# Mutating a minibinder against 3-isopropylmalate dehydratase small subunit

The target was the small subunit of 3-isopropylmalate dehydratase.

Target sequence: METGTIFKFHNDLDTDQIIASQYLLLPNLDEMKGHAFESLDPDFSKKVKPGDFVVGGENFGCGSSREQAPGVLKALGVQAVVAKSFARIFYRNSINIGLPVIVCKDLPDEVNTGDKMVLHMSEGTVEANGKTYSCTKLPEYMQNILNQGGLIASLNKEEK

Starting binder: DLYELFEQFDLLEMIIELLKERGMTDKYEKYQELLEEVEAIDDEEEKFEKVQRILREWVREQR

Predicted starting complex, target first:
């Protein structure tokens, strides 16, 4: 149970807005993460702390496939992205690299940047502003994969 | 939930793709055959239960 600060973004947030294509040439996520959301909130990477949340609307992560988009959010310590819906490619890339992605229909309309929330992933609930919201509950096998650091990391552990 | 079933099939497909990319032939063939068995099931509840069993086995094998 860890309380985090919400950073709220708009509907149809595309992967270029999460991390612009010019930064994909940088050698690693640690160098890219300082540019997360740069076009929308140039101070995001300085304000966000480990355990914080990104909240979006519909179609979060639309646009081109970029594993770097969920990757930079995870590298900054974002605990989860909560949105009304996700673009399929962003959802898959997030699971691959171990960034939790939570569908919640009502919460995004009732919160703002700076608000606090607690995610109860095993129960499929979020607490914010004195309310409890029902979200899509991740099955135990998905929770296990995410706890291992994502689908890719789970295979690397087996090889070691 | 149609959305939940979609996500579970998508996860199984992602596993198979990674196994192929890593050249893990024995596991790839195993899970590819399991996917084909699931796709042959007409009953949606039976299909859902089989996919869940497959994914639980995957998690156990990764220990």
């Amino acid at each position: 149970m860890e309380t985090g600060t919400i950073f709220k973004f708009h509907n149809d947030l595309d992967t270029d807005q999460i991390i612009a294509s010019q930064y994909l040439l940088l050698p690693n996520l640690d160098e890219m993460k300082g540019h997360a959301f740069e076009s929308l909130d140039p101070d995001f990477s300085k304000k966000v702390k480990p355990g914080d949340f990104v909240v979006g609307g519909e179609n979060f992560g639309c646009g081109s496939s970029r594993e770097q988009a969920p990757g930079v959010l995870k590298a900054l310590g974002v605990q989860a992205v909560v949105a009304k819906s996700f673009a399929r490619i962003f959802y898959r890339n997030s699971i691959n690299i171990g960034l939790p992605v939570i569908v919640c229909k009502d919460l995004p309309d009732e919160v703002n940047t700076g608000d606090k929330m607690v995610l109860h992933m095993s129960e499929g609930t979020v607490e914010a502003n004195g309310k409890t919201y029902s979200c899509t509950k991740l099955p135990e096998y998905m929770q296990n994969i995410l706890n291992q650091g994502g689908l890719i990391a789970s295979l690397n552990k087996e090889e070691k | 939930d149609l959305y939940e079933l979609f996500e579970q099939f998508d996860l199984l497909e992602m596993i198979i793709e990674l196994l192929k990319e890593r050249g893990m032939t024995d596991k790839y063939e195993k899970y590819q055959e399991l996917l084909e068995e699931v796709e042959a099931i007409d009953d949606e509840e039976e299909k859902f239960e089989k996919v869940q069993r497959i994914l639980r086995e995957w998690v156990r094998e990764q220990r």

Every structure described here was a computer model, and every binding outcome a prediction rather than a measurement.

## R22N/L55I

R22N/L55I was predicted to destabilize the complex relative to the starting design, which remained the reference, or best design so far. On binder helix 1, R22 had packed against target L155, hydrogen-bonded to N156 and formed a salt bridge with E159. On helix 3, L55 had rested on target Y141. The mutant could not be placed reliably, though asparagine plausibly lacked the reach and charge to replace arginine.

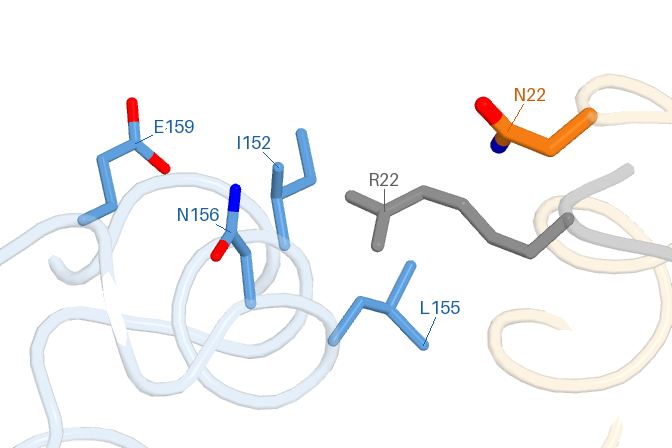
R22N near target L155, N156 and E159, with the old side chain in gray, the new one in orange and target residues in blue. The close-ups each come from a single predicted structure, whose polar contacts are dashed; only those that persist from model to model count as bonds in the text.

## L11Y/R22F/V59W

This triple mutant was predicted to destabilize the complex and was dropped. Binder L11, on helix 1, had nestled among target Y141, M142 and I145, while V59, on helix 3, met target Y141 and N144. Larger rings may have crowded these sites, but no dependable pose emerged to show it.

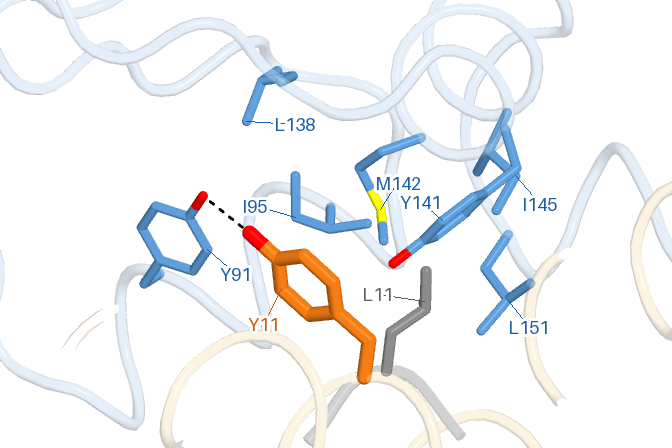
L11Y among target Y141, M142, I145 and L151.

## F6Y/D10E/L55H

A less stable complex was also predicted for F6Y/D10E/L55H. On helix 1, binder F6 had leaned on target R88, and D10 had formed salt bridges with target R88 and R92. Glutamate kept the charge but lengthened the side chain, while the other mutations added polarity. With the mutant's placement uncertain, the cause stayed open.

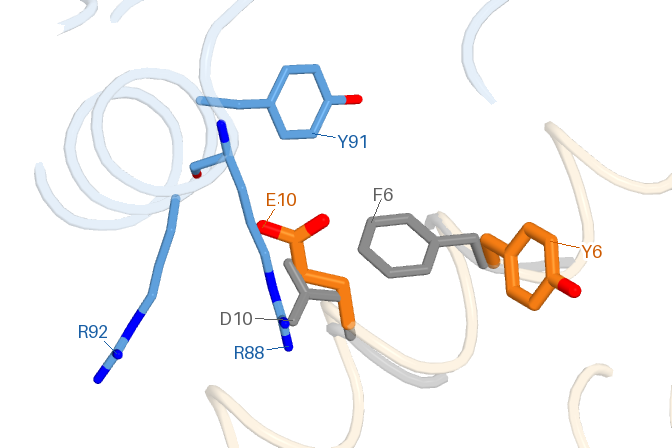
D10E and F6Y beside target R88, Y91 and R92.

## L55Y/V59L

Together, L55Y and V59L were predicted to destabilize the complex. Both original side chains had touched target Y141, so enlarging them at once may have left too little room around that ring. The modeling gave no trustworthy arrangement to check this against.

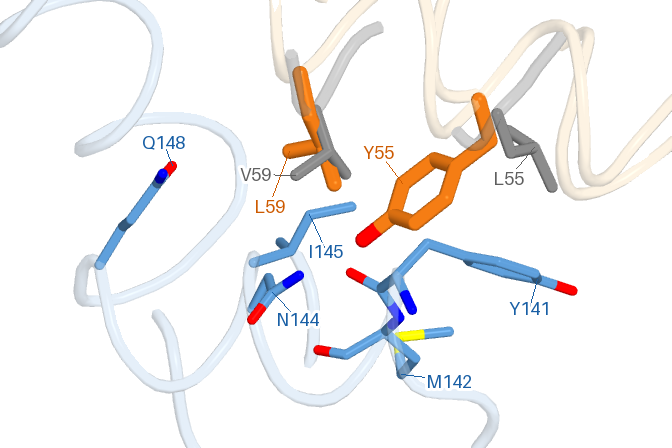
V59L and L55Y, laid onto the earlier design's pose, near target Y141, N144 and I145.

## Q62T

Q62T left predicted stability about the same, and the starting design stayed the reference. Near the end of helix 3, glutamine had only grazed target Q148, S154, L155 and E158, and threonine still brushed Q148 and S154. There was apparently little to lose.

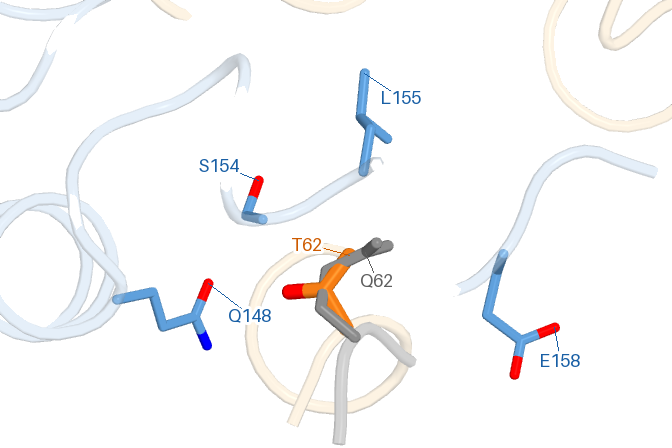
Q62T near target Q148, S154, L155 and E158.

## E7M/K27R

E7M/K27R was predicted to stabilize the complex and became the reference. On helix 1, binder position 7 exchanged a hydrogen bond to target Y91 for packing against it. On helix 2, position 27 gave up its salt bridge with target E158 and only skimmed L155. Methionine's nonpolar chain may have suited the aromatic ring, although neither mutation was tested alone.

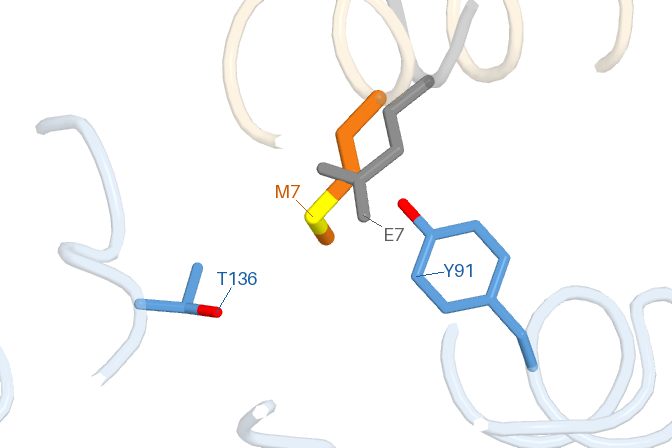
E7M beside target Y91 and T136.

## R22S/R27V

R22S/R27V was predicted to destabilize the complex severely and was discarded. Binder R22 had engaged target L155 and N156, whereas R27 had hardly reached the target. That made shortening residue 22 the likelier cause, though the mutant had no reliable binding pose.

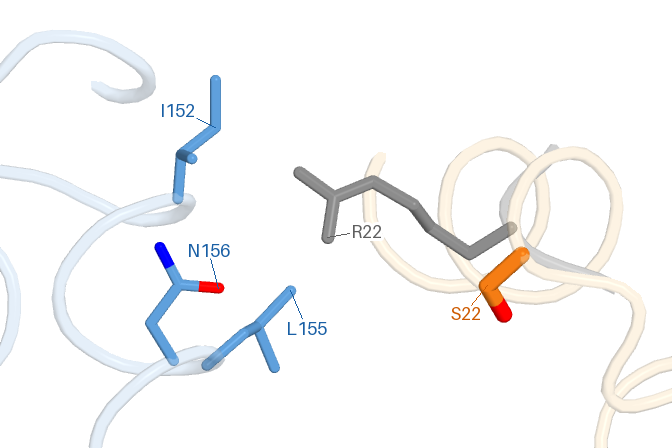
R22S near target I152, L155 and N156.

## Y3E/Q52E/Q62N

These mutations stabilized the modeled complex and were all carried forward. On helix 1, binder position 3 lost its packing on target V103. On helix 3, E52 settled against target Y141, which glutamine had only brushed, and N62 remained peripheral.

Elsewhere, binder M7 moved from target Y91 to P139 and M142, binder E13 gained a salt bridge with target R92, and binder R22 stopped packing on target L155. The benefit may have come from this wider adjustment.

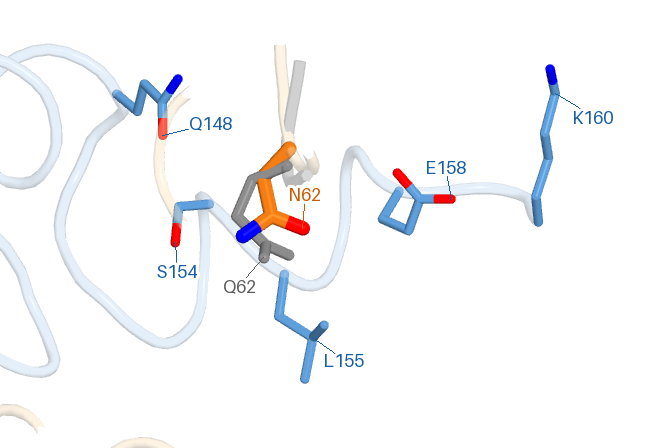
Q62N near target Q148, S154, L155 and E158.

## Q8A/L11R/L18G

The prediction for Q8A/L11R/L18G, all on helix 1, was strong destabilization, so the reference stood. Binder Q8 had hydrogen-bonded to target Y141. Binder L11 had packed against target Y141, I145 and L151, and binder L18 against L151, I152 and L155.

No convincing pose remained, and each mutation was a plausible cause. Alanine removed a hydrogen-bonding group, arginine brought charge to a hydrophobic patch, and glycine, which tends to loosen helices, left nothing to pack.

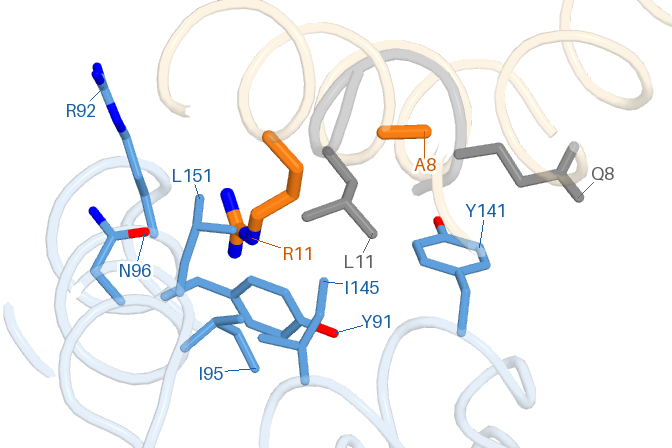
L11R and Q8A near target I95, Y141, I145 and L151.

## M7I/M14V/N62H

M7I/M14V/N62H was predicted to destabilize the complex greatly and was rejected. In the middle of helix 1, binder M14 had spanned target R92, I95 and L151, while the shorter valine met N96 and L151. Binder I7 sat on target Y91 instead of P139 and M142, and H62 gained packing on target S154, L155 and E158, plus a hydrogen bond to E158.

Meanwhile, binder L11 slid from target Y141 and I145 to I95, and E13 lost its bridge to target R92. New contacts at the edge apparently could not make up for a disturbed center.

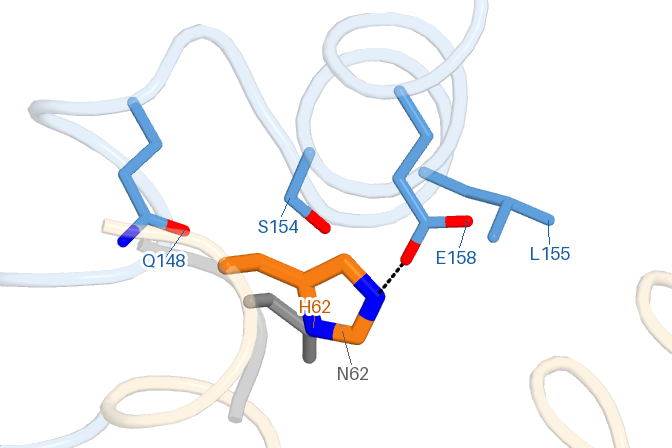
N62H beside target S154, L155 and E158.

## M7I/Q8S/W58F

Predicted stability barely moved with M7I/Q8S/W58F, which was not kept. Binder I7 again lay on target Y91, and S8 preserved the hydrogen bond to target Y141. On helix 3, F58 covered target I145, L151 and L155 as tryptophan had. That M7I was tolerated here suggested that the previous mutant's loss involved M14V or N62H.

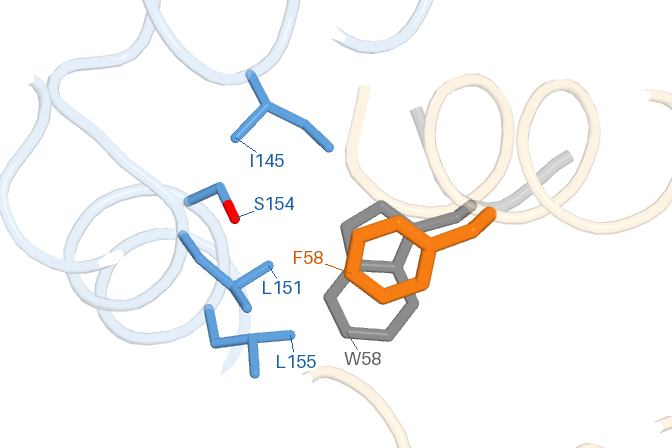
W58F against target I145, L151 and L155.

## D26R

On its own, D26R was predicted to stabilize the complex, giving a new reference. Neither side chain at this helix 2 position held a steady contact with the target. Elsewhere, binder M7 lost target M142, and E13 lost its bridge to target R92. The contacts did not explain the gain.

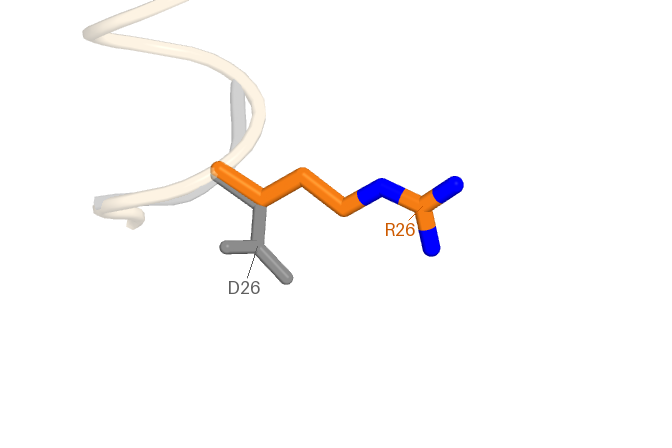
D26R, with no target residue close enough to be drawn.

## L55N

L55N neither stabilized nor destabilized the modeled complex appreciably, and leucine was retained. Asparagine still packed against target Y141, while binder Q8 gained packing on that ring and binder E52 lost it. Position 55 thus seemed not to require a hydrophobic side chain.

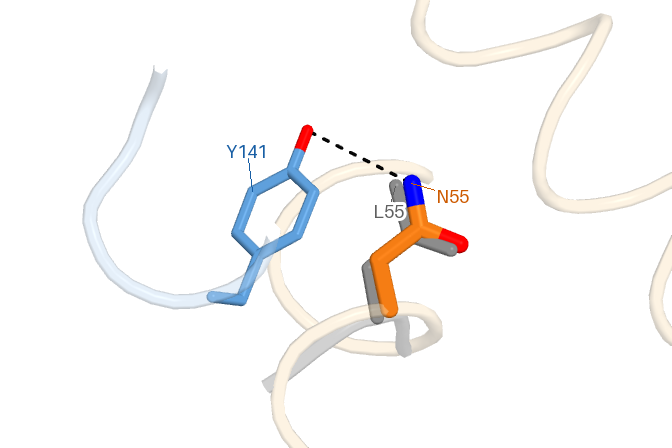
L55N beside target Y141.

## M24L/R63Q

A more stable complex was predicted for M24L/R63Q, and it took over as the reference. In the loop after helix 1, binder L24 packed on target L155 as methionine had. The binder's last residue stayed marginal, grazing target Q148 and N156 instead of N144 and Q148. Binder E13 regained its bridge to target R92, which may have helped, but neither mutation could be credited individually.

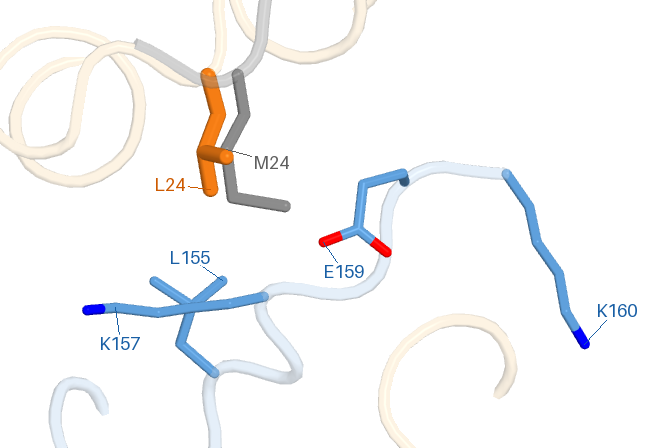
M24L near target L155, K157 and E159.

## D10Q/Q63T

D10Q/Q63T made little difference to predicted stability and was set aside. Binder position 10 lost its salt bridges to target R88 and R92 and packed on Y91 instead, while T63 only brushed target Q148. Those bridges appeared dispensable, perhaps because binder E13 and E17 still offered negative charge nearby.

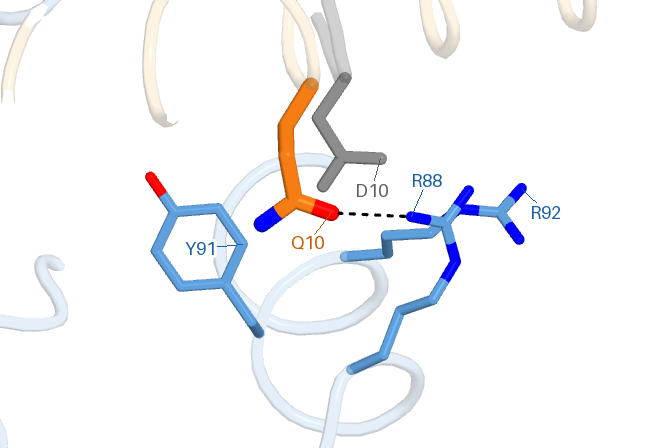
D10Q beside target R88, Y91 and R92.

## L19Y/R26K/W58A

This mutant was predicted to destabilize the complex, leaving the reference unchanged. Binder W58 had covered target L151 and L155, but alanine made no lasting contact. On helix 1, Y19 gained packing on target L155, while K26 stayed at the fringe. Binder L11 also lost target L151, and V59 lost target N144. Removing the aromatic ring seemed the likeliest cause, since phenylalanine had been tolerated there.

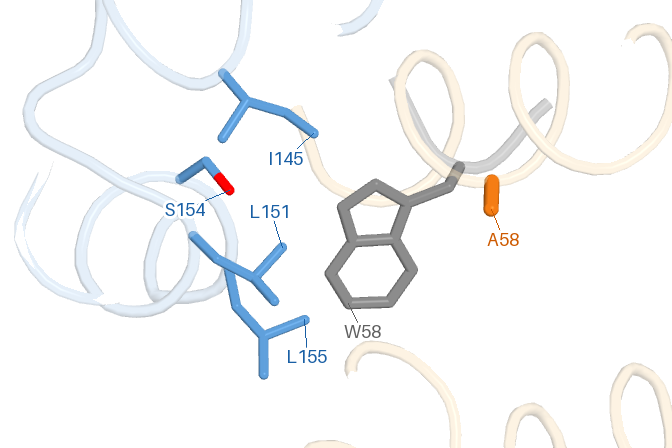
W58A near target I145, L151 and L155.

## E4L/R22Y/V51L

E4L/R22Y/V51L was predicted to stabilize the complex and was adopted. Early in helix 1, binder L4 packed on target P139, where glutamate had made no steady contact. Binder R22 had by now sat close to the like charge of target K157, whereas tyrosine packed against both K157 and L155. Position 51, on helix 3, stayed off the interface, though neighboring E52 gained a hydrogen bond to target Y141. Added packing and relief of repulsion may both have contributed.

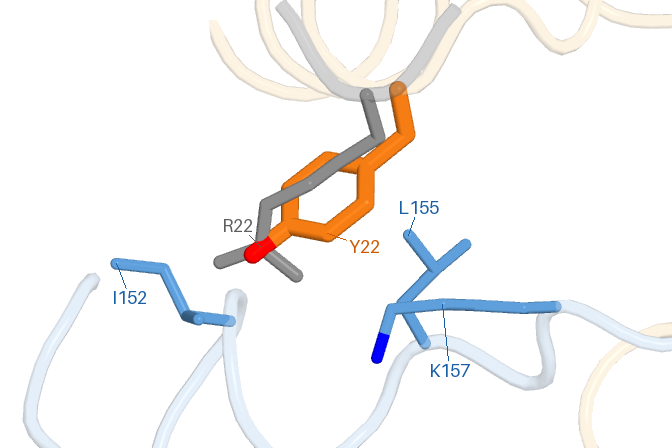
R22Y beside target I152, L155 and K157.

## The final design

That last mutant was the best overall, with a complex predicted to be far more stable than the starting one and a confidently modeled interface. It carried Y3E/E4L/E7M/R22Y/M24L/D26R/K27R/V51L/Q52E/Q62N/R63Q.

Final binder: DLELLFMQFDLLEMIIELLKEYGLTRRYEKYQELLEEVEAIDDEEEKFEKLERILREWVRENQ

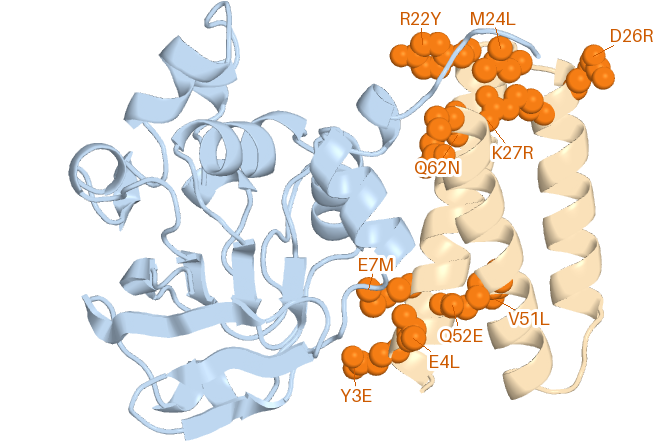
The whole final complex, with the target in pale blue, the binder in pale orange and side chains that differ from the start as orange spheres.

## What this target wants from a binder

The predictions favored a hydrophobic center, with binder L11, M14, I15 and L18 covering target I95, M142, I145, L151, I152 and L155, supported by an aromatic ring at binder position 58. Around target Y141, they favored a hydrogen-bonding side chain at binder position 8, glutamate at 52 and modestly sized residues at 55 and 59. Acidic binder residues 10, 13 and 17 matched target R88 and R92, although the charge at 10 appeared optional.

At the edges, the favored designs had leucine at binder positions 4 and 24, tyrosine at 22 and arginine at 26. Only D26R was shown to help by itself, and mutants containing asparagine, serine or even phenylalanine at 22 fared worse.

The predictions disfavored mutants that put charge or bulk at binder position 11, shrank 14 or 18, removed the ring at 58, or enlarged 55 and 59 together. Each of these warnings came from combined mutations, so the blame on any one position remained an inference.